# Editing a minibinder against a drug/metabolite transporter

The target is a eukaryotic member of the drug/metabolite transporter superfamily, or possibly one domain of it.

Target sequence: MSFLTPENYNNAVAFVMAAYALQFLFMPAKIITDHFKATTPAIALFVARGSAAPMLSMAYAMYKMQDLQYTVVSTIIVAFMYPLNAKYNIFQKLKVIYPMHYVPEALMTTLTTTGIYLLAQ

Starting binder sequence: DDDDKKIYLTELLQFLLYEMLFMSVLFSSDDDDDDDEKELYEDFFKEFISFVRTLQSILFNSNNDDDVDKLIEIATKAMDILSKLVKKENN

This is the structural model for those sequences.
């Protein structure tokens, strides 16, 4: 708990987001096939690479602004995709691969609950 | 500060658009869609857009310094909404 500060949280979320963005940018086929039992047509790789730009921009904003509210709300919005994907059977249709797909699920759950805790003080 | 919130909105909209496009490509490349799957996909994006708009409204309404307690309450309700969306459809 001594390292659980708004600054450390903002930096940790920024790091996680940037790390995923770099995987999308430089290894889009690998990150897709690590998480989904799917082919990687050129358009899917294009979209995956394209997603890195907004992810890096948000990571930079989290790191530079050090605004806990921004970081937490951004994390909640990104995390919301996971329960929504479960509700609409998207994980099943995309044939997500476990245990690898537990990694982003655990990250989103942990970062969201931690962020809400810090906002509550 | 206002510039930061405009960047935040733009980045969230970009995430939404990329996610919608990514799923559209993956579903189309499988080519085993029927009308029920297309309707489910559209309902998915409709709910996501609605959730994002709700959080944007909350964020822009909390521009004051003494709104931290309100933001905490709203973020807690947002997590509750996420839980309900996993389990329930519209009542």
């Amino acid at each position: 708990m001594s390292f659980l500060t708004p600054e450390n949280y903002n930096n940790a979320v920024a790091f996680v987001m940037a790390a995923y963005a770099l995987q999308f940018l430089f290894m889009p086929a690998k990150i897709i096939t690590d998480h989904f039992k799917a082919t990687t047509p050129a358009i899917a790789l294009f979209v995956a690479r394209g997603s890195a730009a907004p992810m890096l921009s948000m990571a930079y904003a989290m790191y530079k602004m050090q605004d806990l509210q921004y970081t937490v709300v951004s994390t909640i919005i990104v995390a919301f995709m996971y329960p929504l994907n479960a509700k609409y059977n998207i994980f099943q249709k995309l044939k997500v691969i476990y245990p690898m797909h537990y990694v982003p699920e655990a990250l989103m759950t942990t970062l969201t609950t931690t962020g809400i805790y810090l906002l509550a003080q | 500060d206002d510039d930061d919130k405009k960047i935040y909105l733009t980045e969230l909209l970009q995430f939404l658009l990329y996610e919608m496009l990514f799923m559209s490509v993956l579903f189309s490349s499988d080519d085993d869609d029927d009308d029920d799957e297309k309707e489910l996909y559209e309902d998915f994006f409709k709910e996501f857009i609605s959730f994002v708009r709700t959080l944007q409204s909350i964020l822009f309404n909390s521009n004051n310094d003494d709104d931290v307690d309100k933001l905490i309450e709203i973020a807690t309700k947002a997590m509750d909404i996420l839980s309900k969306l996993v389990k329930k459809e519209n009542n």

All structures and effects on binding described here are computed predictions, not laboratory measurements.

## Binder helices 1 and 2

Trial 1 applies p.Val25Phe + p.Phe44Asn to the starting design, the first parent. For this variant, predicted binding strength shrinks. Neither design can be placed reliably on the target, so contacts cannot explain the decline.

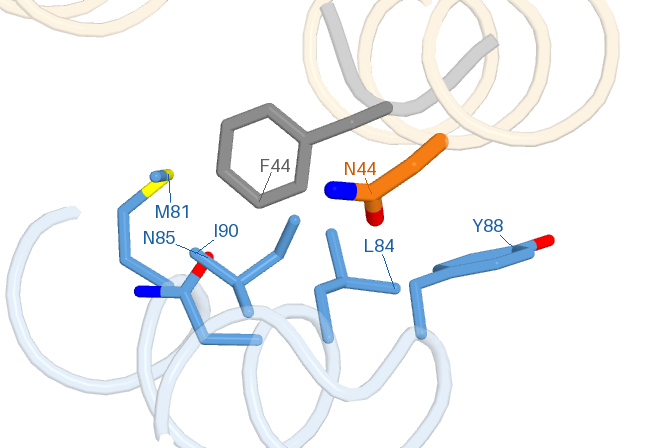
The p.Phe44Asn edit near target Met81, Leu84, Tyr88 and Ile90, with the old side chain gray, the new one orange and target residues blue. Only one of the repeated predictions is pictured each time, with dashes for its possible hydrogen bonds; the text follows the consensus of the predictions, so the two can differ.

Trial 2 makes p.Val25Thr + p.Leu59Phe. Modelled recognition of the target is about equal to the parent's. The binder's placement is still uncertain, and the starting design remains the parent.

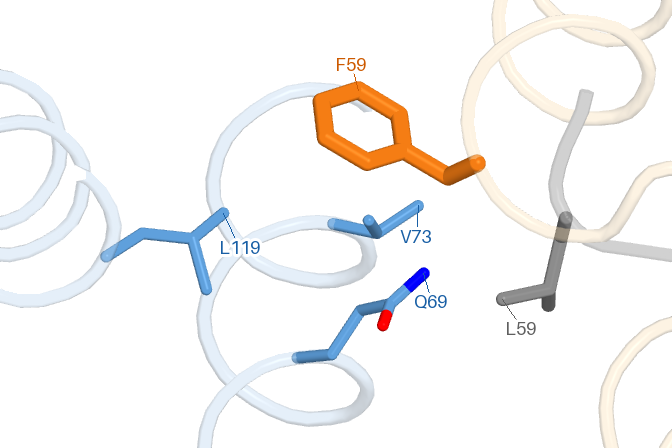
The p.Leu59Phe edit near target Gln69, Val73 and Leu119.

Trial 3 introduces p.Gln56Leu, which is predicted to bind better than the parent and is carried forward. The binder now settles into a defined position, although its Leu56 makes no consistent contact with the target. Leucine may help indirectly by stabilizing helix 2, but the contacts offer no explanation.

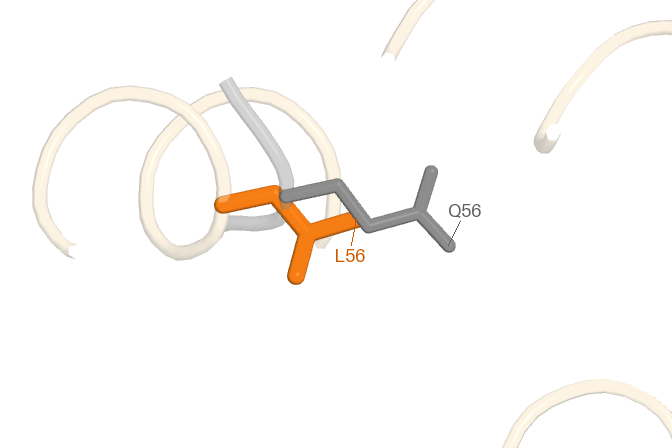
The p.Gln56Leu edit, with no target residue near enough to draw.

Trial 4 tests p.Leu40Phe. Computed binding strength falls. The parent's Leu40 rests against target Tyr88, whereas the variant has no dependable placement. A rigid aromatic ring may be too bulky for the space that leucine fills.

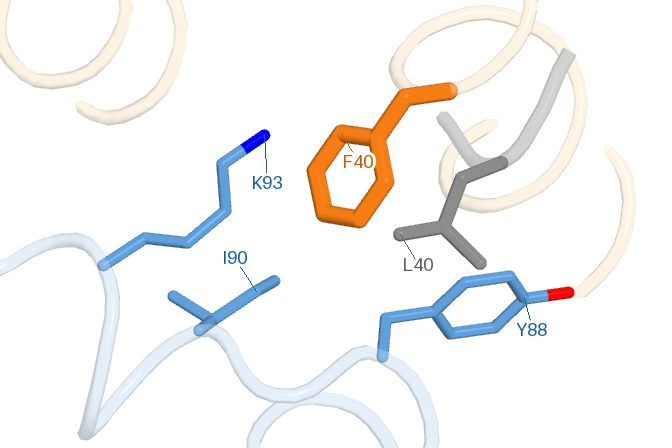
The p.Leu40Phe edit beside target Tyr88, Ile90 and Lys93.

## Around target Pro54 and Tyr88

Trial 5 combines p.Leu9Thr + p.Tyr18Val. Predicted recognition is poorer than in the parent. Binder position 9 only grazes target Tyr70 with either side chain. Binder Tyr18 covers target Gly50, Ser51 and Pro54, but valine no longer reaches Gly50, and contacts shift elsewhere along helix 1. Glycine leaves a shallow patch that a broad ring can cover, which may explain the loss, though neither edit is tested alone.

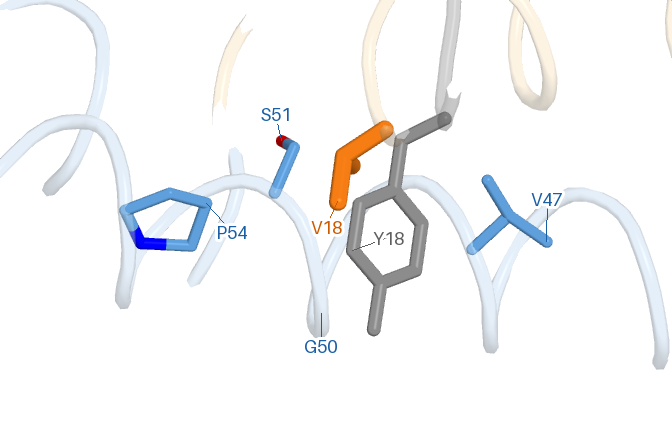
The p.Tyr18Val edit facing target Val47, Gly50, Ser51 and Pro54.

Trial 6 pairs p.Phe15Leu + p.Glu47Lys. Relative to the parent, it is expected to bind worse. Binder Phe15 lies against target Pro54 and Met55, while binder Glu47 touches target Leu84, forms a salt bridge with Lys87 and hydrogen-bonds to Tyr88. The variant cannot be placed with confidence. Removing the ring, setting a positive charge beside target Lys87, or both could be responsible.

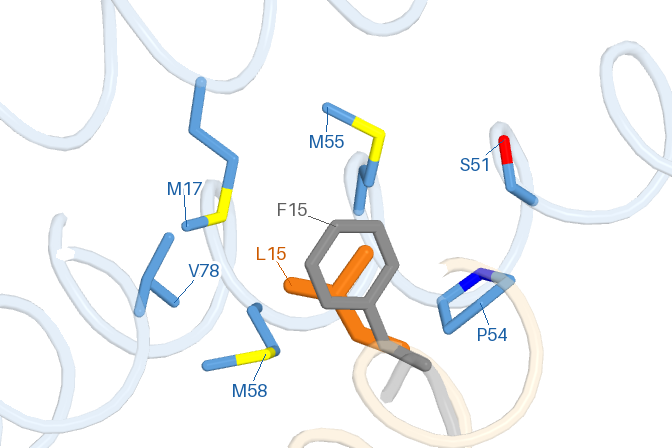
The p.Phe15Leu edit among target Met17, Pro54, Met55, Met58 and Val78.

Trial 7 makes p.Asp43Glu, and modelled binding weakens. The edit lengthens the side chain while keeping its negative charge. Both versions lean on target Tyr88, so the contacts leave this result unexplained.

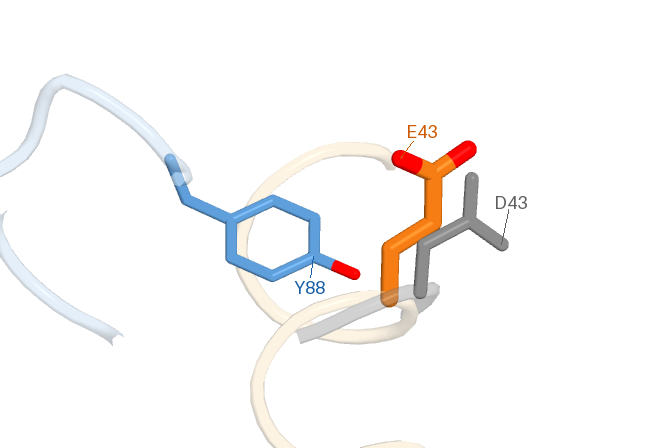
The p.Asp43Glu edit next to target Tyr88.

## The C-terminal part of binder helix 1

Trial 8 tests p.Phe22Met. Computed recognition is poorer than in the parent. Binder Phe22 contacts target Ile32 and Val47; methionine keeps Val47 and reaches Phe24 and Ala48, but gives up Ile32. Binder Met23 also loses target Leu94. A flexible chain may fill this hydrophobic pocket less well than a ring, even when it finds new neighbors.

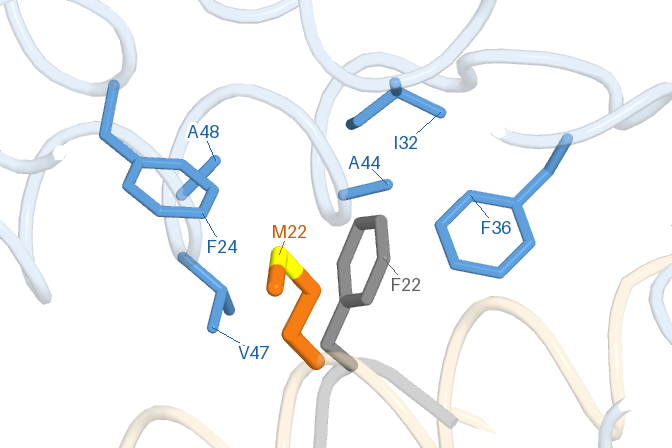
The p.Phe22Met edit among target Phe24, Ile32, Phe36, Val47 and Ala48.

Trial 9 introduces p.Ser29Leu + p.Asp30Asn. The variant is predicted to bind far better and becomes the parent. Binder Ser29 has no stable partner, whereas Leu29 sits against target Pro41. Binder Asp30 only brushes target Lys93, whereas Asn30 rests on Lys95. Elsewhere, binder Phe22 gains target Phe36, and binder Leu16 replaces Leu12 against target Ile77. Burying leucine against the nonpolar proline ring plausibly anchors this end of the helix, but the gain belongs to the pair of edits.

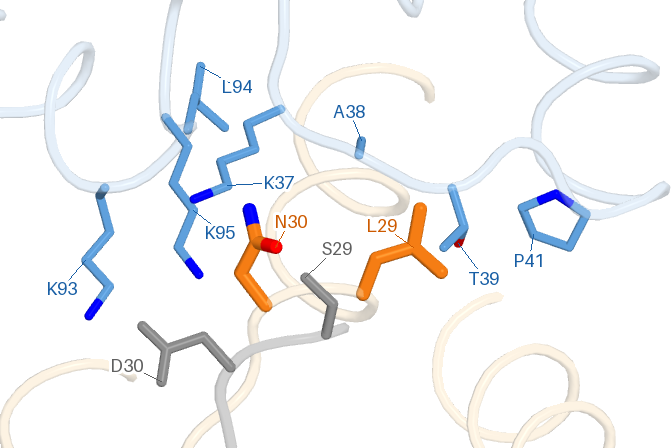
The p.Ser29Leu + p.Asp30Asn edits near target Pro41, Lys93 and Lys95, with the old binder laid onto the new pose.

Trial 10 makes p.Phe22Val. For this variant, predicted binding strength drops. The parent's Phe22 now nestles among target Phe24, Ile32, Phe36, Val47 and Ala48, while valine scarcely reaches Val47. Together with the methionine result, this suggests that the pocket needs the size and flat shape of an aromatic ring.

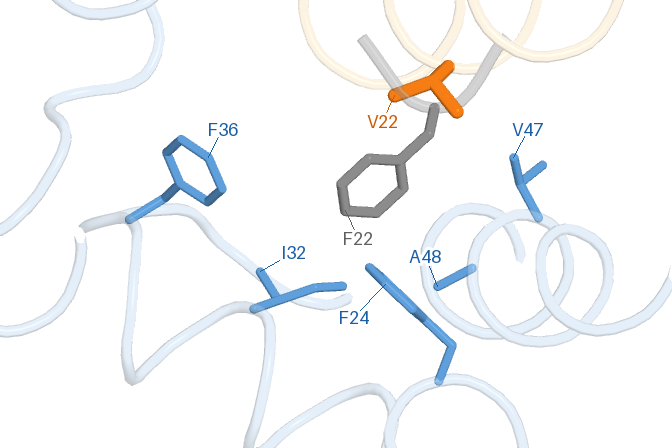
The p.Phe22Val edit among target Phe24, Ile32, Phe36, Val47 and Ala48.

## Around target Tyr70 and Lys87

Trial 11 combines p.Tyr8Met + p.Asp43Met. Modelled recognition improves over the parent, and both edits are kept. Binder Tyr8 contacts target Ala61, Met65 and Tyr70; Met8 trades Ala61 for Asp67 and adds a backbone hydrogen bond to Tyr70. Nearby, binder Ile7 reaches target Met65, and binder Glu11 hydrogen-bonds to target Ser57. Binder Met43 touches target Tyr88 as aspartate does, but an uncharged chain may suit the ring better. Either site could supply the gain.

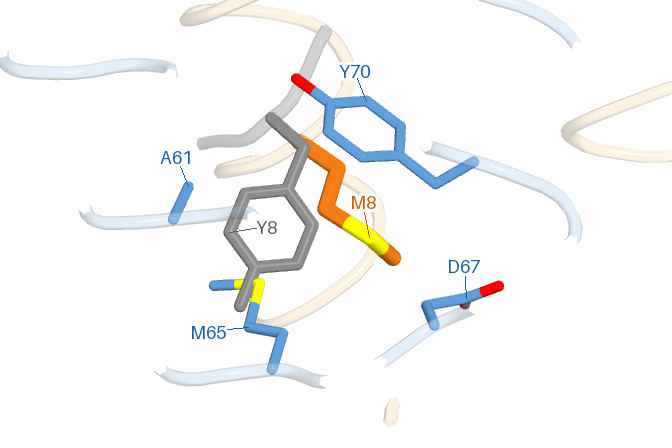
The p.Tyr8Met edit beside target Ala61, Met65, Asp67 and Tyr70.

Trial 12 pairs p.Glu11Asp + p.Glu47Lys. Relative to the parent, it is expected to bind worse. The binder's shorter Asp11 keeps the hydrogen bond to target Ser57 but loses the packing there. Binder Lys47 touches target Leu84 and Tyr88, without glutamate's salt bridge to Lys87 or hydrogen bond to Tyr88. Charge repulsion fits both trials containing this lysine, although neither isolates it.

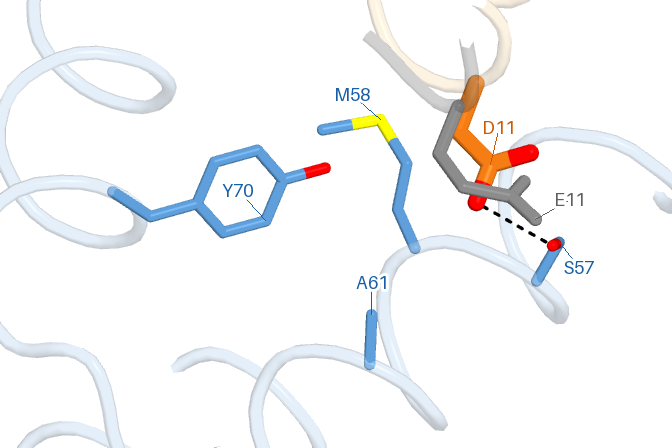
The p.Glu11Asp edit near target Ser57, Met58, Ala61 and Tyr70.

Trial 13 tests p.Met8Trp + p.Leu12Thr. Computed binding strength shrinks. Binder Trp8 keeps target Met65 and Tyr70, reaches Val73 and hydrogen-bonds to Ser74, but lacks methionine's Asp67 contact and backbone bond to Tyr70. Binder Leu12 spans target Met58 and Tyr70, whereas Thr12 retains only Met58. The smaller, more polar threonine may fit poorly, or tryptophan may displace its neighbors.

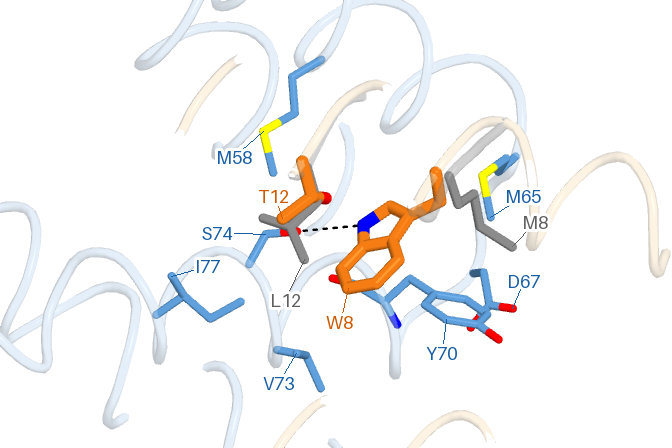
The p.Met8Trp + p.Leu12Thr edits near target Met58, Met65, Tyr70, Val73 and Ser74.

Trial 14 makes p.Glu37Val + p.Glu47Asp. Predicted recognition roughly equals that of the parent, which stays in place. Binder Val37 drops glutamate's contact with target Lys93. Binder Asp47 loses target Leu84 yet preserves the salt bridge to Lys87 and the hydrogen bond to Tyr88. Set beside the lysine variants, this suggests that charge matters more than length at position 47.

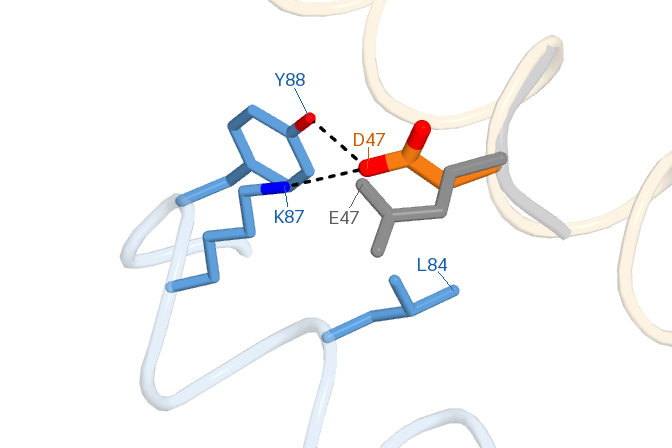
The p.Glu47Asp edit facing target Leu84, Lys87 and Tyr88.

Trial 15 introduces p.Leu12Val, which is predicted to bind worse than the parent. Leucine's packing against target Met58 and Tyr70 gives way to glancing contacts with Met58, Ser74 and Ile77. Binder Met8 also loses its backbone bond to target Tyr70. Valine is nonpolar but shares threonine's short, beta-branched shape, so position 12 seems to need leucine's reach or its greater preference for helices.

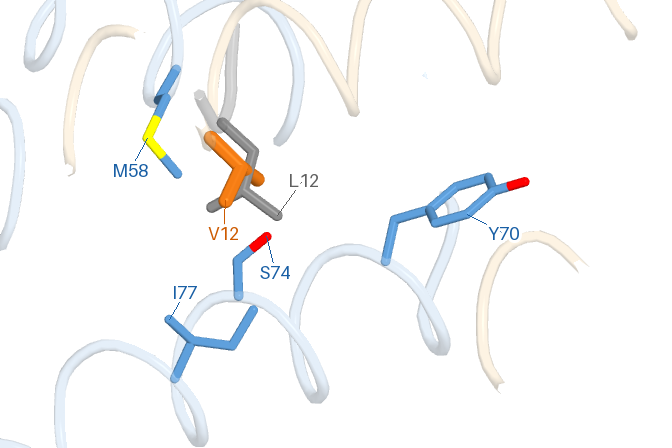
The p.Leu12Val edit among target Met58, Tyr70, Ser74 and Ile77.

## Around target Met81 and the ends of binder helix 1

Trial 16 combines p.Leu29Asn + p.Phe48Tyr. Modelled binding strength falls sharply. Binder Asn29 still touches target Pro41 and adds a hydrogen bond to Thr39. Binder Tyr48 keeps phenylalanine's contacts with target Ile77, Met81 and Leu84, adds Phe80 and hydrogen-bonds to the backbone of Ile77. Both edits bring polar groups onto largely nonpolar surfaces, where new hydrogen bonds may not repay the cost of shedding water. Their separate shares of the loss are unknown.

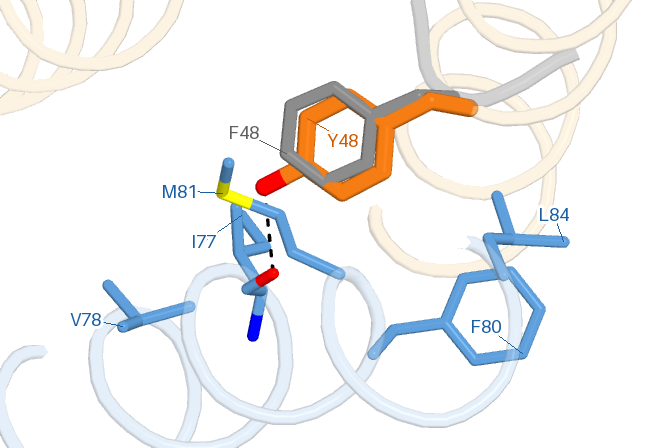
The p.Phe48Tyr edit beside target Ile77, Phe80, Met81 and Leu84.

Trial 17 pairs p.Ile7Phe + p.Phe44Ile. Computed recognition improves over the parent, and both edits are kept. Binder Ile7 touches only target Met65, whereas Phe7 also covers Tyr60 and Ala61. Binder Ile44 retains target Tyr88 and Ile90 but gives up phenylalanine's contacts with Met81 and Leu84. Elsewhere, binder Asp4 gains target Met65, and binder Met23 regains target Leu94. The broader ring at position 7 may drive the gain, or the smaller residue at 44 may let the helices settle differently.

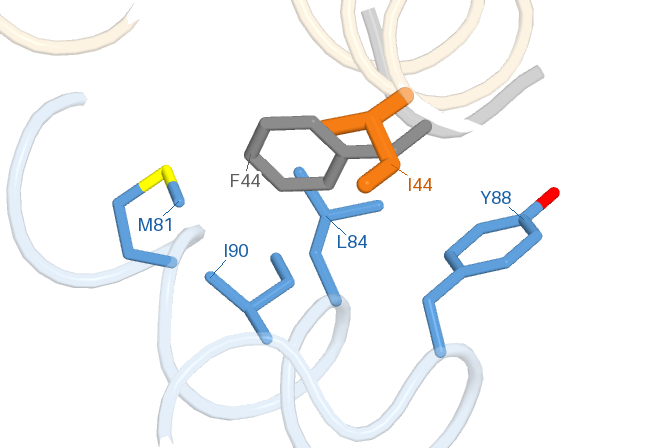
The p.Phe44Ile edit near target Met81, Leu84, Tyr88 and Ile90.

## The whole interface

The best design comes from trial 17 and carries p.Ile7Phe + p.Tyr8Met + p.Ser29Leu + p.Asp30Asn + p.Asp43Met + p.Phe44Ile + p.Gln56Leu. It is predicted to bind far better than the starting design, through a confidently modelled interface.

Final binder sequence: DDDDKKFMLTELLQFLLYEMLFMSVLFSLNDDDDDDEKELYEMIFKEFISFVRTLLSILFNSNNDDDVDKLIEIATKAMDILSKLVKKENN

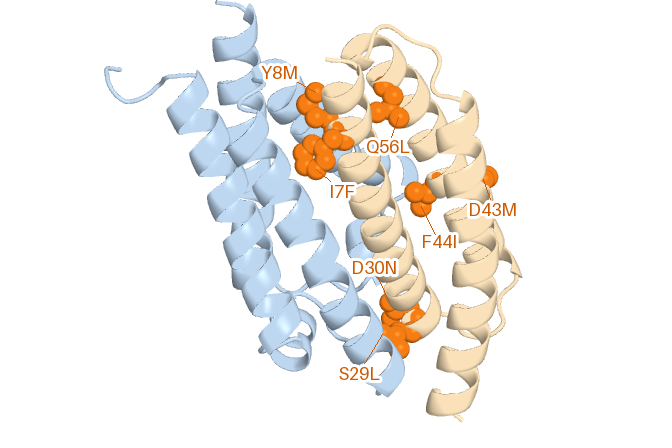
The final complex, with the target pale blue, the binder pale orange and side chains that differ from the start as orange spheres.

The predictions favor a mostly hydrophobic face on binder helices 1 and 2. Single edits support Leu12 against target Met58 and Tyr70, Phe22 in the pocket around target Ile32 and Val47, Leu40 beside target Tyr88, and Leu56 away from direct contact. Paired edits suggest, less firmly, aromatic rings at binder positions 7, 15, 18 and 48, methionine at 8 and 43, leucine at 29 with asparagine at 30, and a nonpolar residue at 44.

The favored polar contacts join an acidic residue at binder position 47 to target Lys87 and Tyr88, and binder Glu11 to target Ser57. Binder Phe51 and Leu55 also cover target Ile76 and Ile77, and helix 3 meets target Ile43, though no trial probes these contacts.

The predictions argue against shrinking binder positions 12 or 22, and against methionine at 22, phenylalanine at 40 or glutamate at 43. On the evidence of paired edits, they also disfavor a positive charge at 47 and added polarity at 29 and 48, even where it creates new hydrogen bonds.